Biochemist: The target is a bacterial DNA topoisomerase 3-beta zinc ribbon domain-containing protein: MLKPGGDVDSWCGKCKRILAHTIEAMVGDKPARVHCNTCNAQHSYKPHEPGGAPRQVRQREAGDGLGPPPPKARASRYQVLLKGKDMALAKNYSTKDSYALGDVLQHPSFGFGVATAVKDGTKIEVLFENGPKVLVHGR

The starting design is a 76-residue minibinder: MERMAMRLSERYGVDVLLAENLNPDGEDNPGVRWIITVMDPNGRHTRHLKFAEDESEEEAERIVEAAVRAVIARSQ

Predicted structure:
Amino acid sequence: MLKPGGDVDSWCGKCKRILAHTIEAMVGDKPARVHCNTCNAQHSYKPHEPGGAPRQVRQREAGDGLGPPPPKARASRYQVLLKGKDMALAKNYSTKDSYALGDVLQHPSFGFGVATAVKDGTKIEVLFENGPKVLVHGR
Amino acid sequence: MERMAMRLSERYGVDVLLAENLNPDGEDNPGVRWIITVMDPNGRHTRHLKFAEDESEEEAERIVEAAVRAVIARSQ
Repeated sequence: MLKPGGDVDSWCGKCKRILAHTIEAMVGDKPARVHCNTCNAQHSYKPHEPGGAPRQVRQREAGDGLGPPPPKARASRYQVLLKGKDMALAKNYSTKDSYALGDVLQHPSFGFGVATAVKDGTKIEVLFENGPKVLVHGR
Repeated sequence: MERMAMRLSERYGVDVLLAENLNPDGEDNPGVRWIITVMDPNGRHTRHLKFAEDESEEEAERIVEAAVRAVIARSQ
């Protein structure tokens, strides 16, 4: 439950990012004033990057139909790689564990991914639904 | 970025997970090189941070440290 003194994520105009803020004031059930826990600037609560600002946010919401065209409605490489995997055997990602090619990982931010390459002994490439990432392992 | 993530993880006792985004052009997160996930040891409170390749490590460390403190505060 949101209340004064609680934390929320808000846009910070000074830091130009969504960051954790502390609630200074509420209006009804919604935060009205917050301060940034990083720069301590106090400002209005902004739950999303501002739309219509002079500087464009890097991504667009659907609504005007100008998203990138999908090339084809085929199974992605991600879906193909996951097809034969047992998701019950997925490992929670930890930097301290070592992973092998073909392992399925569950990452707290990216969900399920498949290890596709071991790069240089301390890093693995993992394909997630939103694209390939390099993660640390075996630490 | 990697050593900074390790240092903060050790100092505060939380998980600071670094990911390098290999496809900045295609899908989510255009222009983003680094994605850092800050999470308490029980996995109940999480913050996600995104940085471009040219972000100064000193500024990134400051931002990540604030996220670490916020996660710790919510874990009480």

Where does it sit?

Structural biologist: Its first strand pairs with the target backbone at Val134, its sheet covers target Pro108, Ser109 and Phe110, and its far edge reaches target Arg17 and Thr38. All structures and binding effects here are computed rather than measured, and may be mistaken.

Biochemist: Is Ala70 to Asn with Ala73 to Ser predicted to improve on the parent sequence, our best so far?

Structural biologist: No, it is roughly equal. The pose shifts, but neither new side chain on the binder's second helix holds a steady contact.

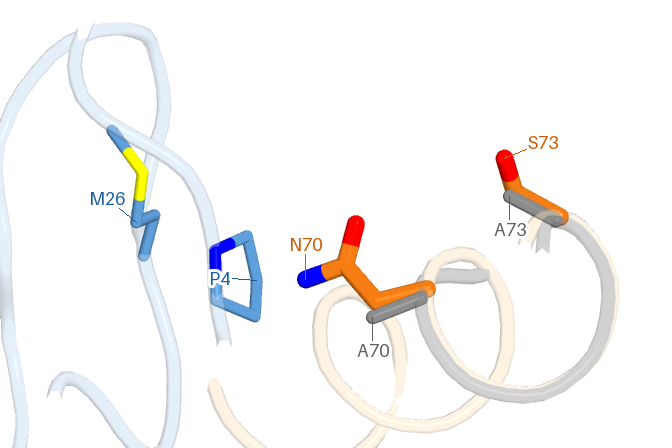
Ala70 to Asn and Ala73 to Ser near target Pro4 and Met26, with old side chains gray, new ones orange and target residues blue. Throughout, dashed lines are the polar contacts of just the one model drawn; only those that persist from model to model count as bonds in the text.

Biochemist: What are Glu2 to Gln, Glu20 to Asp and Phe51 to Tyr likely to do?

Structural biologist: Greatly diminish predicted binding, leaving no reliable pose. Binder Glu2 forms a salt bridge with target Lys123, Glu20 pairs with target Val134, and Phe51 rests on target Arg17. Any of these edits could be responsible.

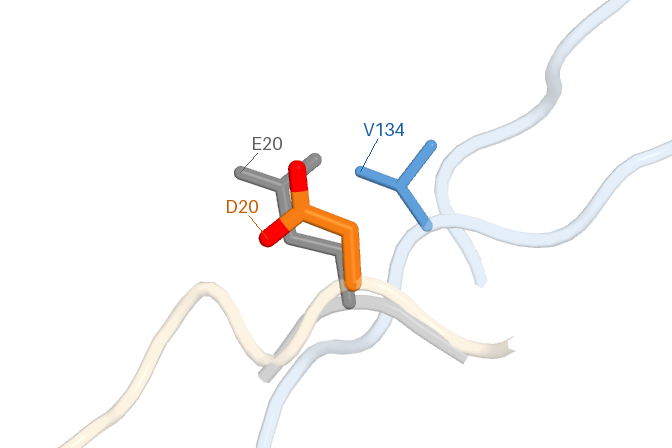
Glu20 to Asp beside target Val134.

Biochemist: Which way does binding move with Ala19 to Val, Ala70 to Ile and Ala73 to Lys?

Structural biologist: Sharply downward in the prediction, with no convincing placement. Binder Ala19, in the first strand, lies against target Phe110, where valine may not fit, though the helix edits could contribute.

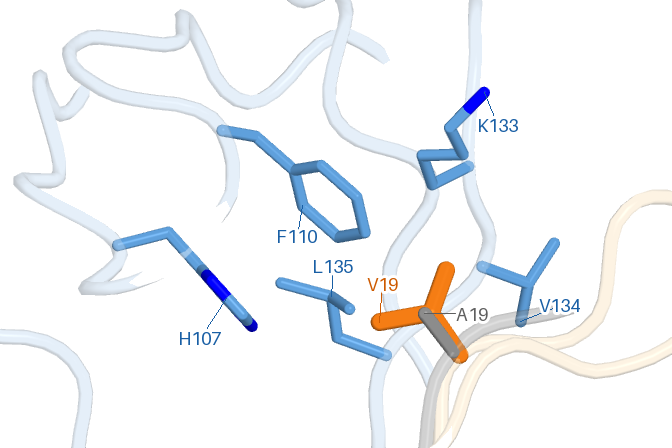
Ala19 to Val among target His107, Phe110 and Leu135.

Biochemist: Are Asp28 to Asn, Trp34 to Tyr and Arg62 to Pro a predicted improvement?

Structural biologist: No, about level. Binder loop residue 28 grazes target Asn130 either way, strand residue 34 has no steady partner, and helix residue 62 gives up only glancing contacts.

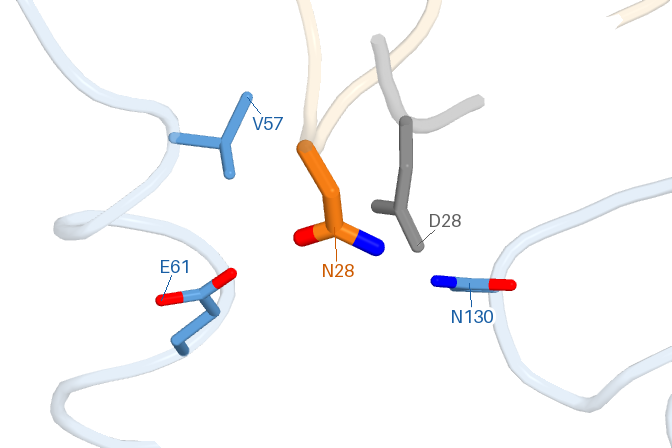
Asp28 to Asn near target Asn130.

Biochemist: What should Glu20 to Asp, Asn21 to Ala and Arg62 to Leu do?

Structural biologist: Weaken predicted binding severely, with no dependable pose. Alanine cannot make binder Asn21's side-chain hydrogen bond to target Lys133. Aspartate also suits strands poorly, and both mutants with Asp20 lose their pose, but neither isolates it.

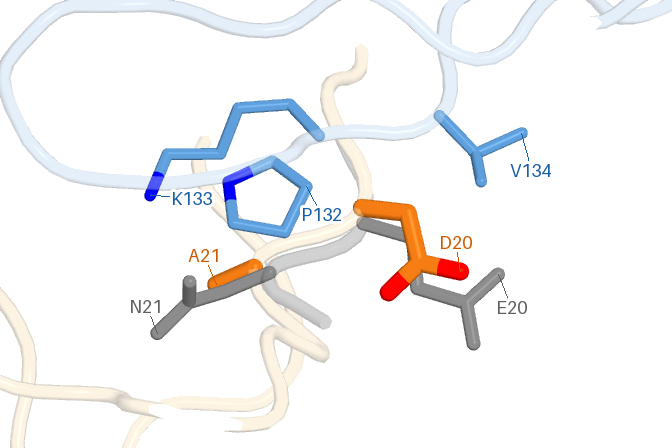
Glu20 to Asp and Asn21 to Ala beside target Pro132, Lys133 and Val134.

Biochemist: In which direction does His48 to Arg take binding?

Structural biologist: Upward, the prediction says, so this becomes the parent sequence. In the binder's third strand, histidine hydrogen-bonds to target Ser109, whereas arginine lies against target Asp7 and Ala20 and makes a backbone hydrogen bond with target Asn37. The pose shifts, pairing binder Lys50 with target Asp9 while shedding some packing on target Arg17 and Thr38. A long, positive side chain plausibly suits this acidic patch.

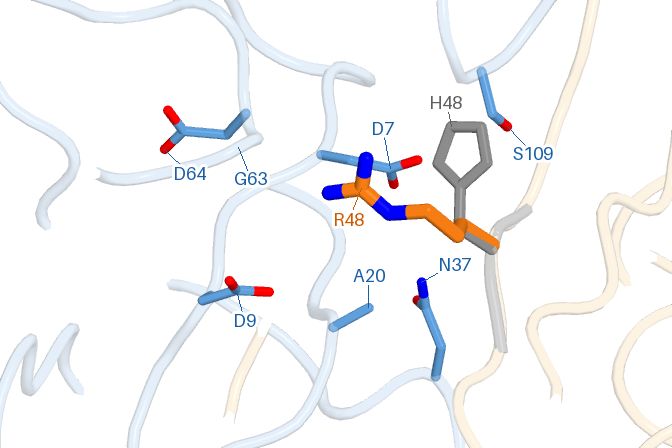
His48 to Arg among target Asp7, Asp9, Ala20, Asn37 and Ser109.

Biochemist: Do Arg47 to Lys, Glu59 to Tyr and Val68 to Ile beat that in the prediction?

Structural biologist: Yes, and all three are carried forward. Binder Lys47 keeps arginine's hydrogen bond to target His35 and adds bonds to target Thr22 and Asn37. On the second helix, Tyr59 only brushes target Thr38 and Ile68 has no steady contact. Lysine's compact tip fitting this polar cluster is the likeliest explanation, though it isn't tested alone.

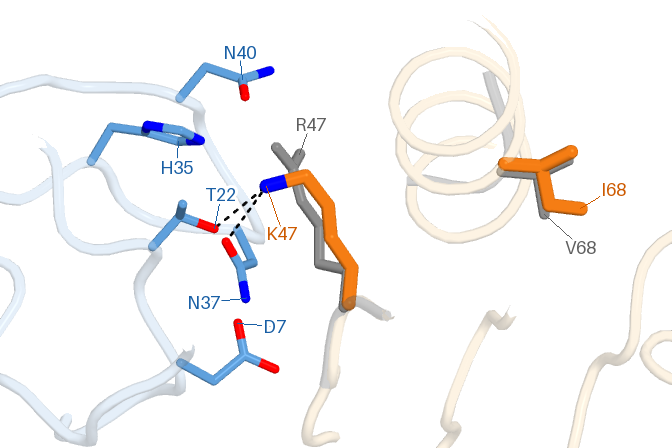
Arg47 to Lys and Val68 to Ile, with target Thr22, His35 and Asn37.

Biochemist: What is Ala52 to Gly likely to do?

Structural biologist: Probably nothing to predicted binding. This binder loop position skims target Arg17 with or without its methyl group.

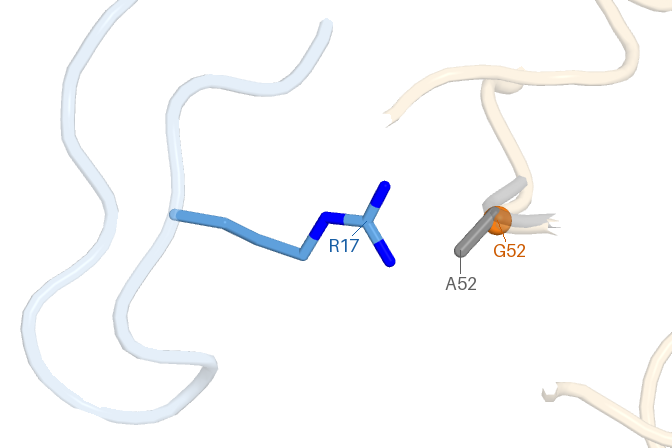
Ala52 to Gly beside target Arg17.

Biochemist: Which way with Leu17 to Met, Asp28 to Gly and Arg74 to Phe?

Structural biologist: Predicted binding goes down. Binder Met17 still covers target Tyr93 and Pro108, but Gly28 loses the contact with target Asn130, and Phe74 cannot replace arginine's hydrogen bond to the target Gly5 backbone. Either loss might matter.

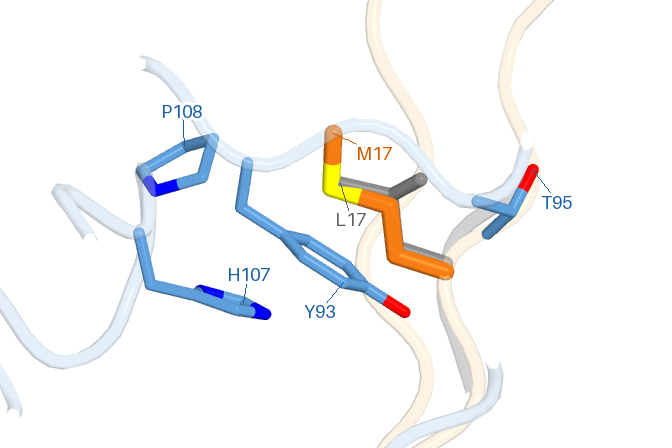
Leu17 to Met near target Tyr93 and Pro108.

Biochemist: Is Ala19 to Ile with Lys47 to Val a predicted improvement?

Structural biologist: No, a large step backward, without a credible pose. Valine cannot supply binder Lys47's hydrogen bonds, and isoleucine may crowd target Phe110 and Lys133. Both branched replacements at 19 accompany a lost pose, always alongside other edits.

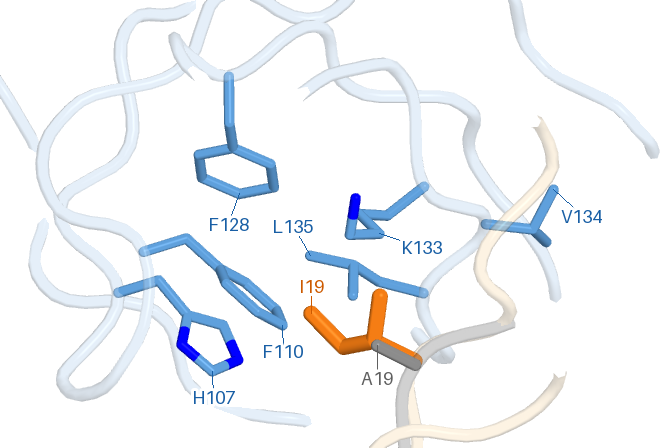
Ala19 to Ile among target Phe110, Lys133 and Leu135.

Biochemist: What would Glu10 to Ile and Lys47 to Arg do?

Structural biologist: Diminish predicted binding greatly. Position 10, on the binder's first helix, has no steady contact either way. The pose shifts, and Arg47 lies on target Pro4, away from lysine's polar partners. An earlier parent sequence accommodates arginine here, so the surrounding edits may matter too.

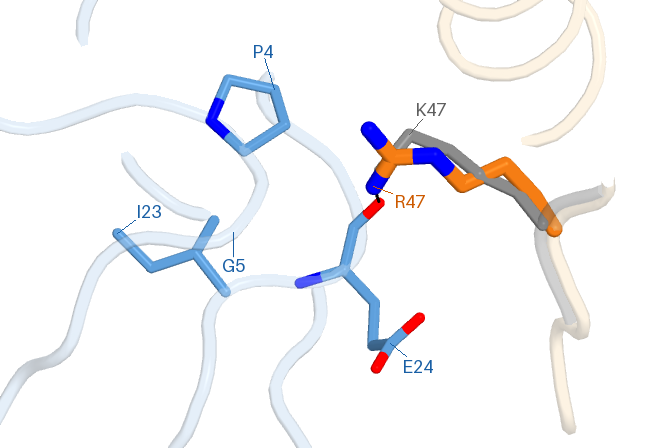
Lys47 to Arg near target Pro4 and Gly5.

Biochemist: And the direction for Asp28 to Asn with Ala52 to His?

Structural biologist: Steeply downward, as modelled. Binder Asn28 leaves target Asn130, His52 finds no steady partner, and binder Lys47 and Lys50 lose polar contacts. Asn28 appears in an earlier neutral mutant, which casts suspicion on the bulky histidine, although the parent sequence differs.

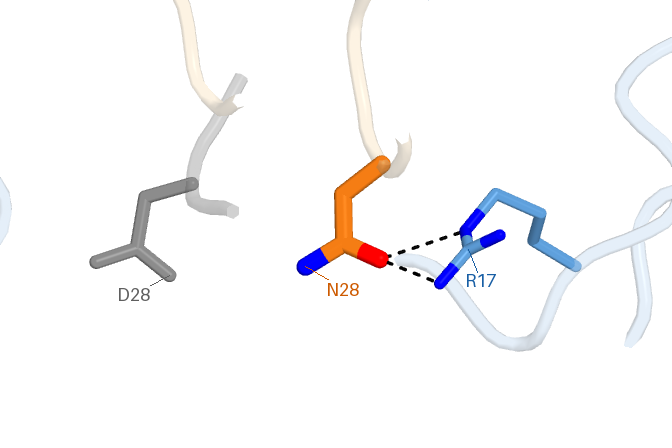
Asp28 to Asn near target Arg17.

Biochemist: Is Ala52 to Gly with Ala70 to Val expected to do better?

Structural biologist: No, much the same. Binder Gly52 still only grazes target Arg17, and position 70 has no steady contact as alanine or valine.

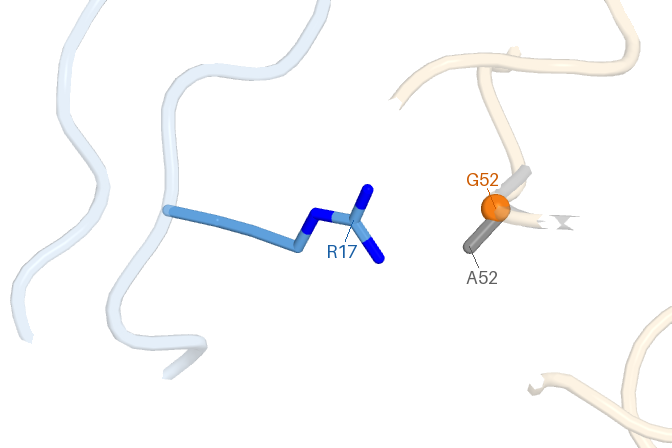
Ala52 to Gly next to target Arg17.

Biochemist: What is the likely effect of Ile63 to Met?

Structural biologist: Weaker predicted binding. From the binder's second helix, methionine reaches past target Thr38 to Cys39. Binder Lys47 meanwhile trades its hydrogen bonds to target His35 and Asn37 for a salt bridge with target Asp7. The longer side chain may nudge that network out of place.

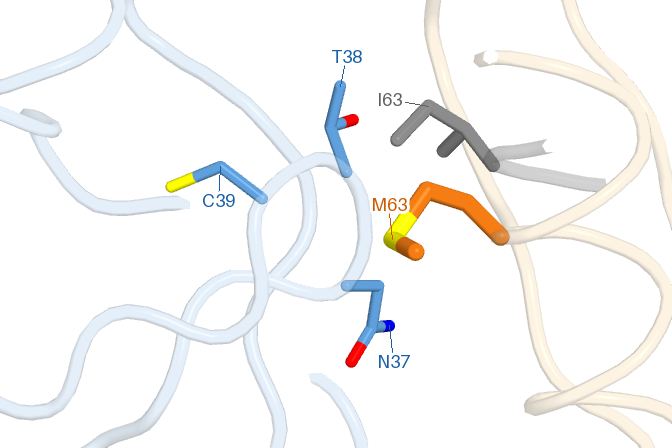
Ile63 to Met beside target Thr38 and Cys39.

Biochemist: Which way does Leu17 to Gln with Arg48 to Met go?

Structural biologist: Downward in the prediction. Binder Met48 keeps the backbone hydrogen bonds and packing, but loses the salt bridge that Arg48 now makes with target Asp9. Gln17 puts a polar group against target Tyr93 and Pro108. Either could explain the drop.

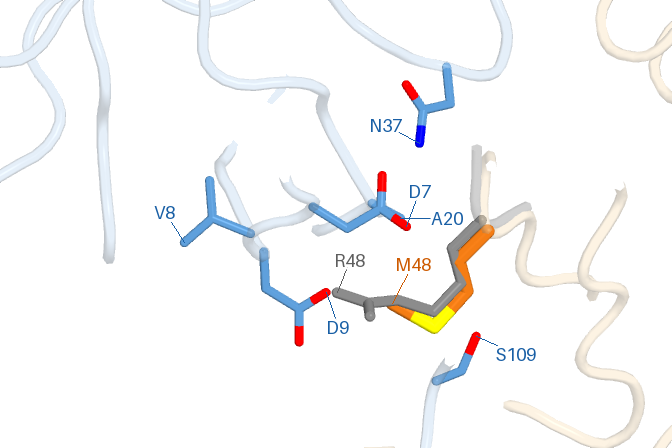
Arg48 to Met among target Asp7, Asp9, Ala20 and Asn37.

Biochemist: Is Lys50 to Tyr with Ile63 to Thr predicted to improve on the parent sequence?

Structural biologist: Yes, and both are kept. In the binder's third strand, Tyr50 exchanges lysine's salt bridge with target Asp9 for a hydrogen bond, and packs against target Asp9, Leu19 and Ala20. Thr63 still touches target Thr38. The ring plausibly adds buried surface while keeping a polar partner, though the edits aren't separated.

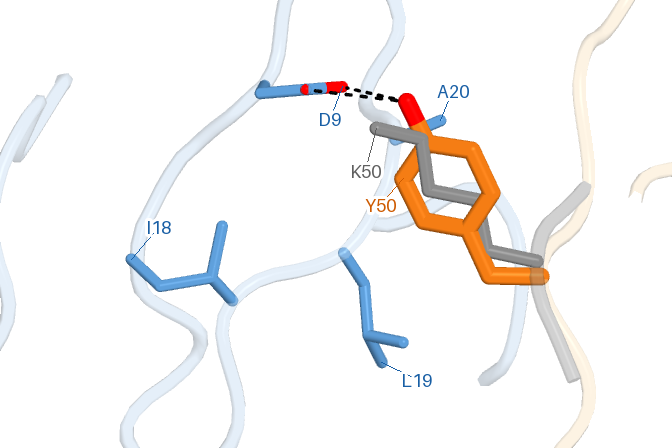
Lys50 to Tyr among target Asp9, Leu19 and Ala20.

Biochemist: What is Ile35 to Ala likely to do?

Structural biologist: Sharply reduce predicted binding. In the binder's second strand, isoleucine contacts target Phe110 and Lys133, while alanine reaches only Phe110. Binder Asn21 stops packing on target Lys133, and binder Lys47 loses hydrogen bonds, suggesting that this hydrophobic bulk steadies the wider interface.

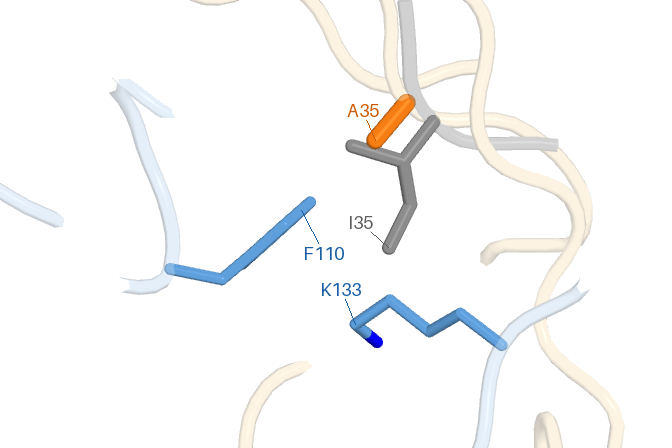
Ile35 to Ala beside target Phe110 and Lys133.

Biochemist: In which direction do Val32 to Ala and Arg48 to Val move binding?

Structural biologist: Far downward, by prediction. Binder loop residue 32 loses only a faint contact with target Arg17. Val48 merely brushes target Ser109, giving up arginine's bonds to target Asp7, Asp9 and Asn37, and the pose shifts. Lost reach and charge at 48 seem the likelier cause.

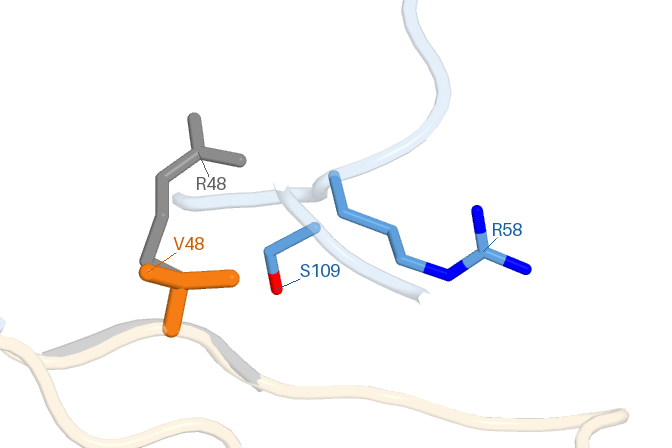
Arg48 to Val near target Ser109.

Biochemist: Which design comes out best?

Structural biologist: The one combining Arg47 to Lys, His48 to Arg, Lys50 to Tyr, Glu59 to Tyr, Ile63 to Thr and Val68 to Ile. It is predicted to bind far better than the start, with a confidently modelled interface: MERMAMRLSERYGVDVLLAENLNPDGEDNPGVRWIITVMDPNGRHTKRLYFAEDESEEYAERTVEAAIRAVIARSQ

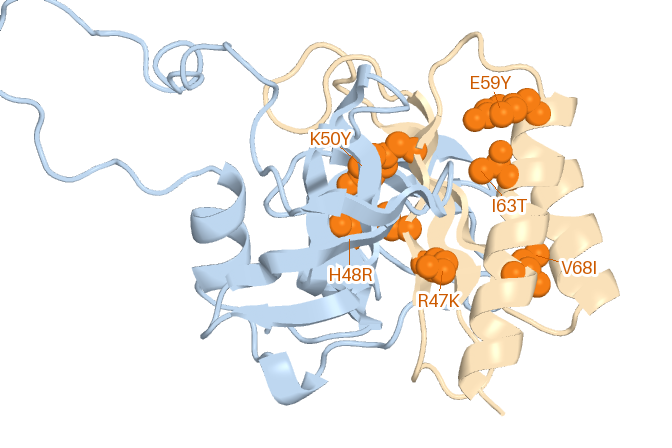
The whole final complex, with the target pale blue, the binder pale orange and side chains that differ from the start as orange spheres.

Biochemist: So what does this target want from a binder?

Structural biologist: The predictions favor two anchoring regions. In one, binder Glu20 and Leu22 pair with the target backbone, Asn21 hydrogen-bonds to target Lys133, and Leu17 covers target Tyr93 and Pro108. Target Phe110 takes a bulky hydrophobic side chain at 35 and apparently a small one at 19.

In the other, the binder's third strand offers Lys47 to target Thr22, His35 and Asn37, a long positive Arg48 to target Asp7 and Asp9, and an aromatic Tyr50 to target Asp9, Leu19 and Ala20.

The clearest things to avoid are shrinking binder Ile35 and lengthening position 63 to methionine. Less certainly, since the edits come in combination, the predictions disfavor branching at 19, aspartate at 20, bulk at 52, and replacing Lys47 or Arg48.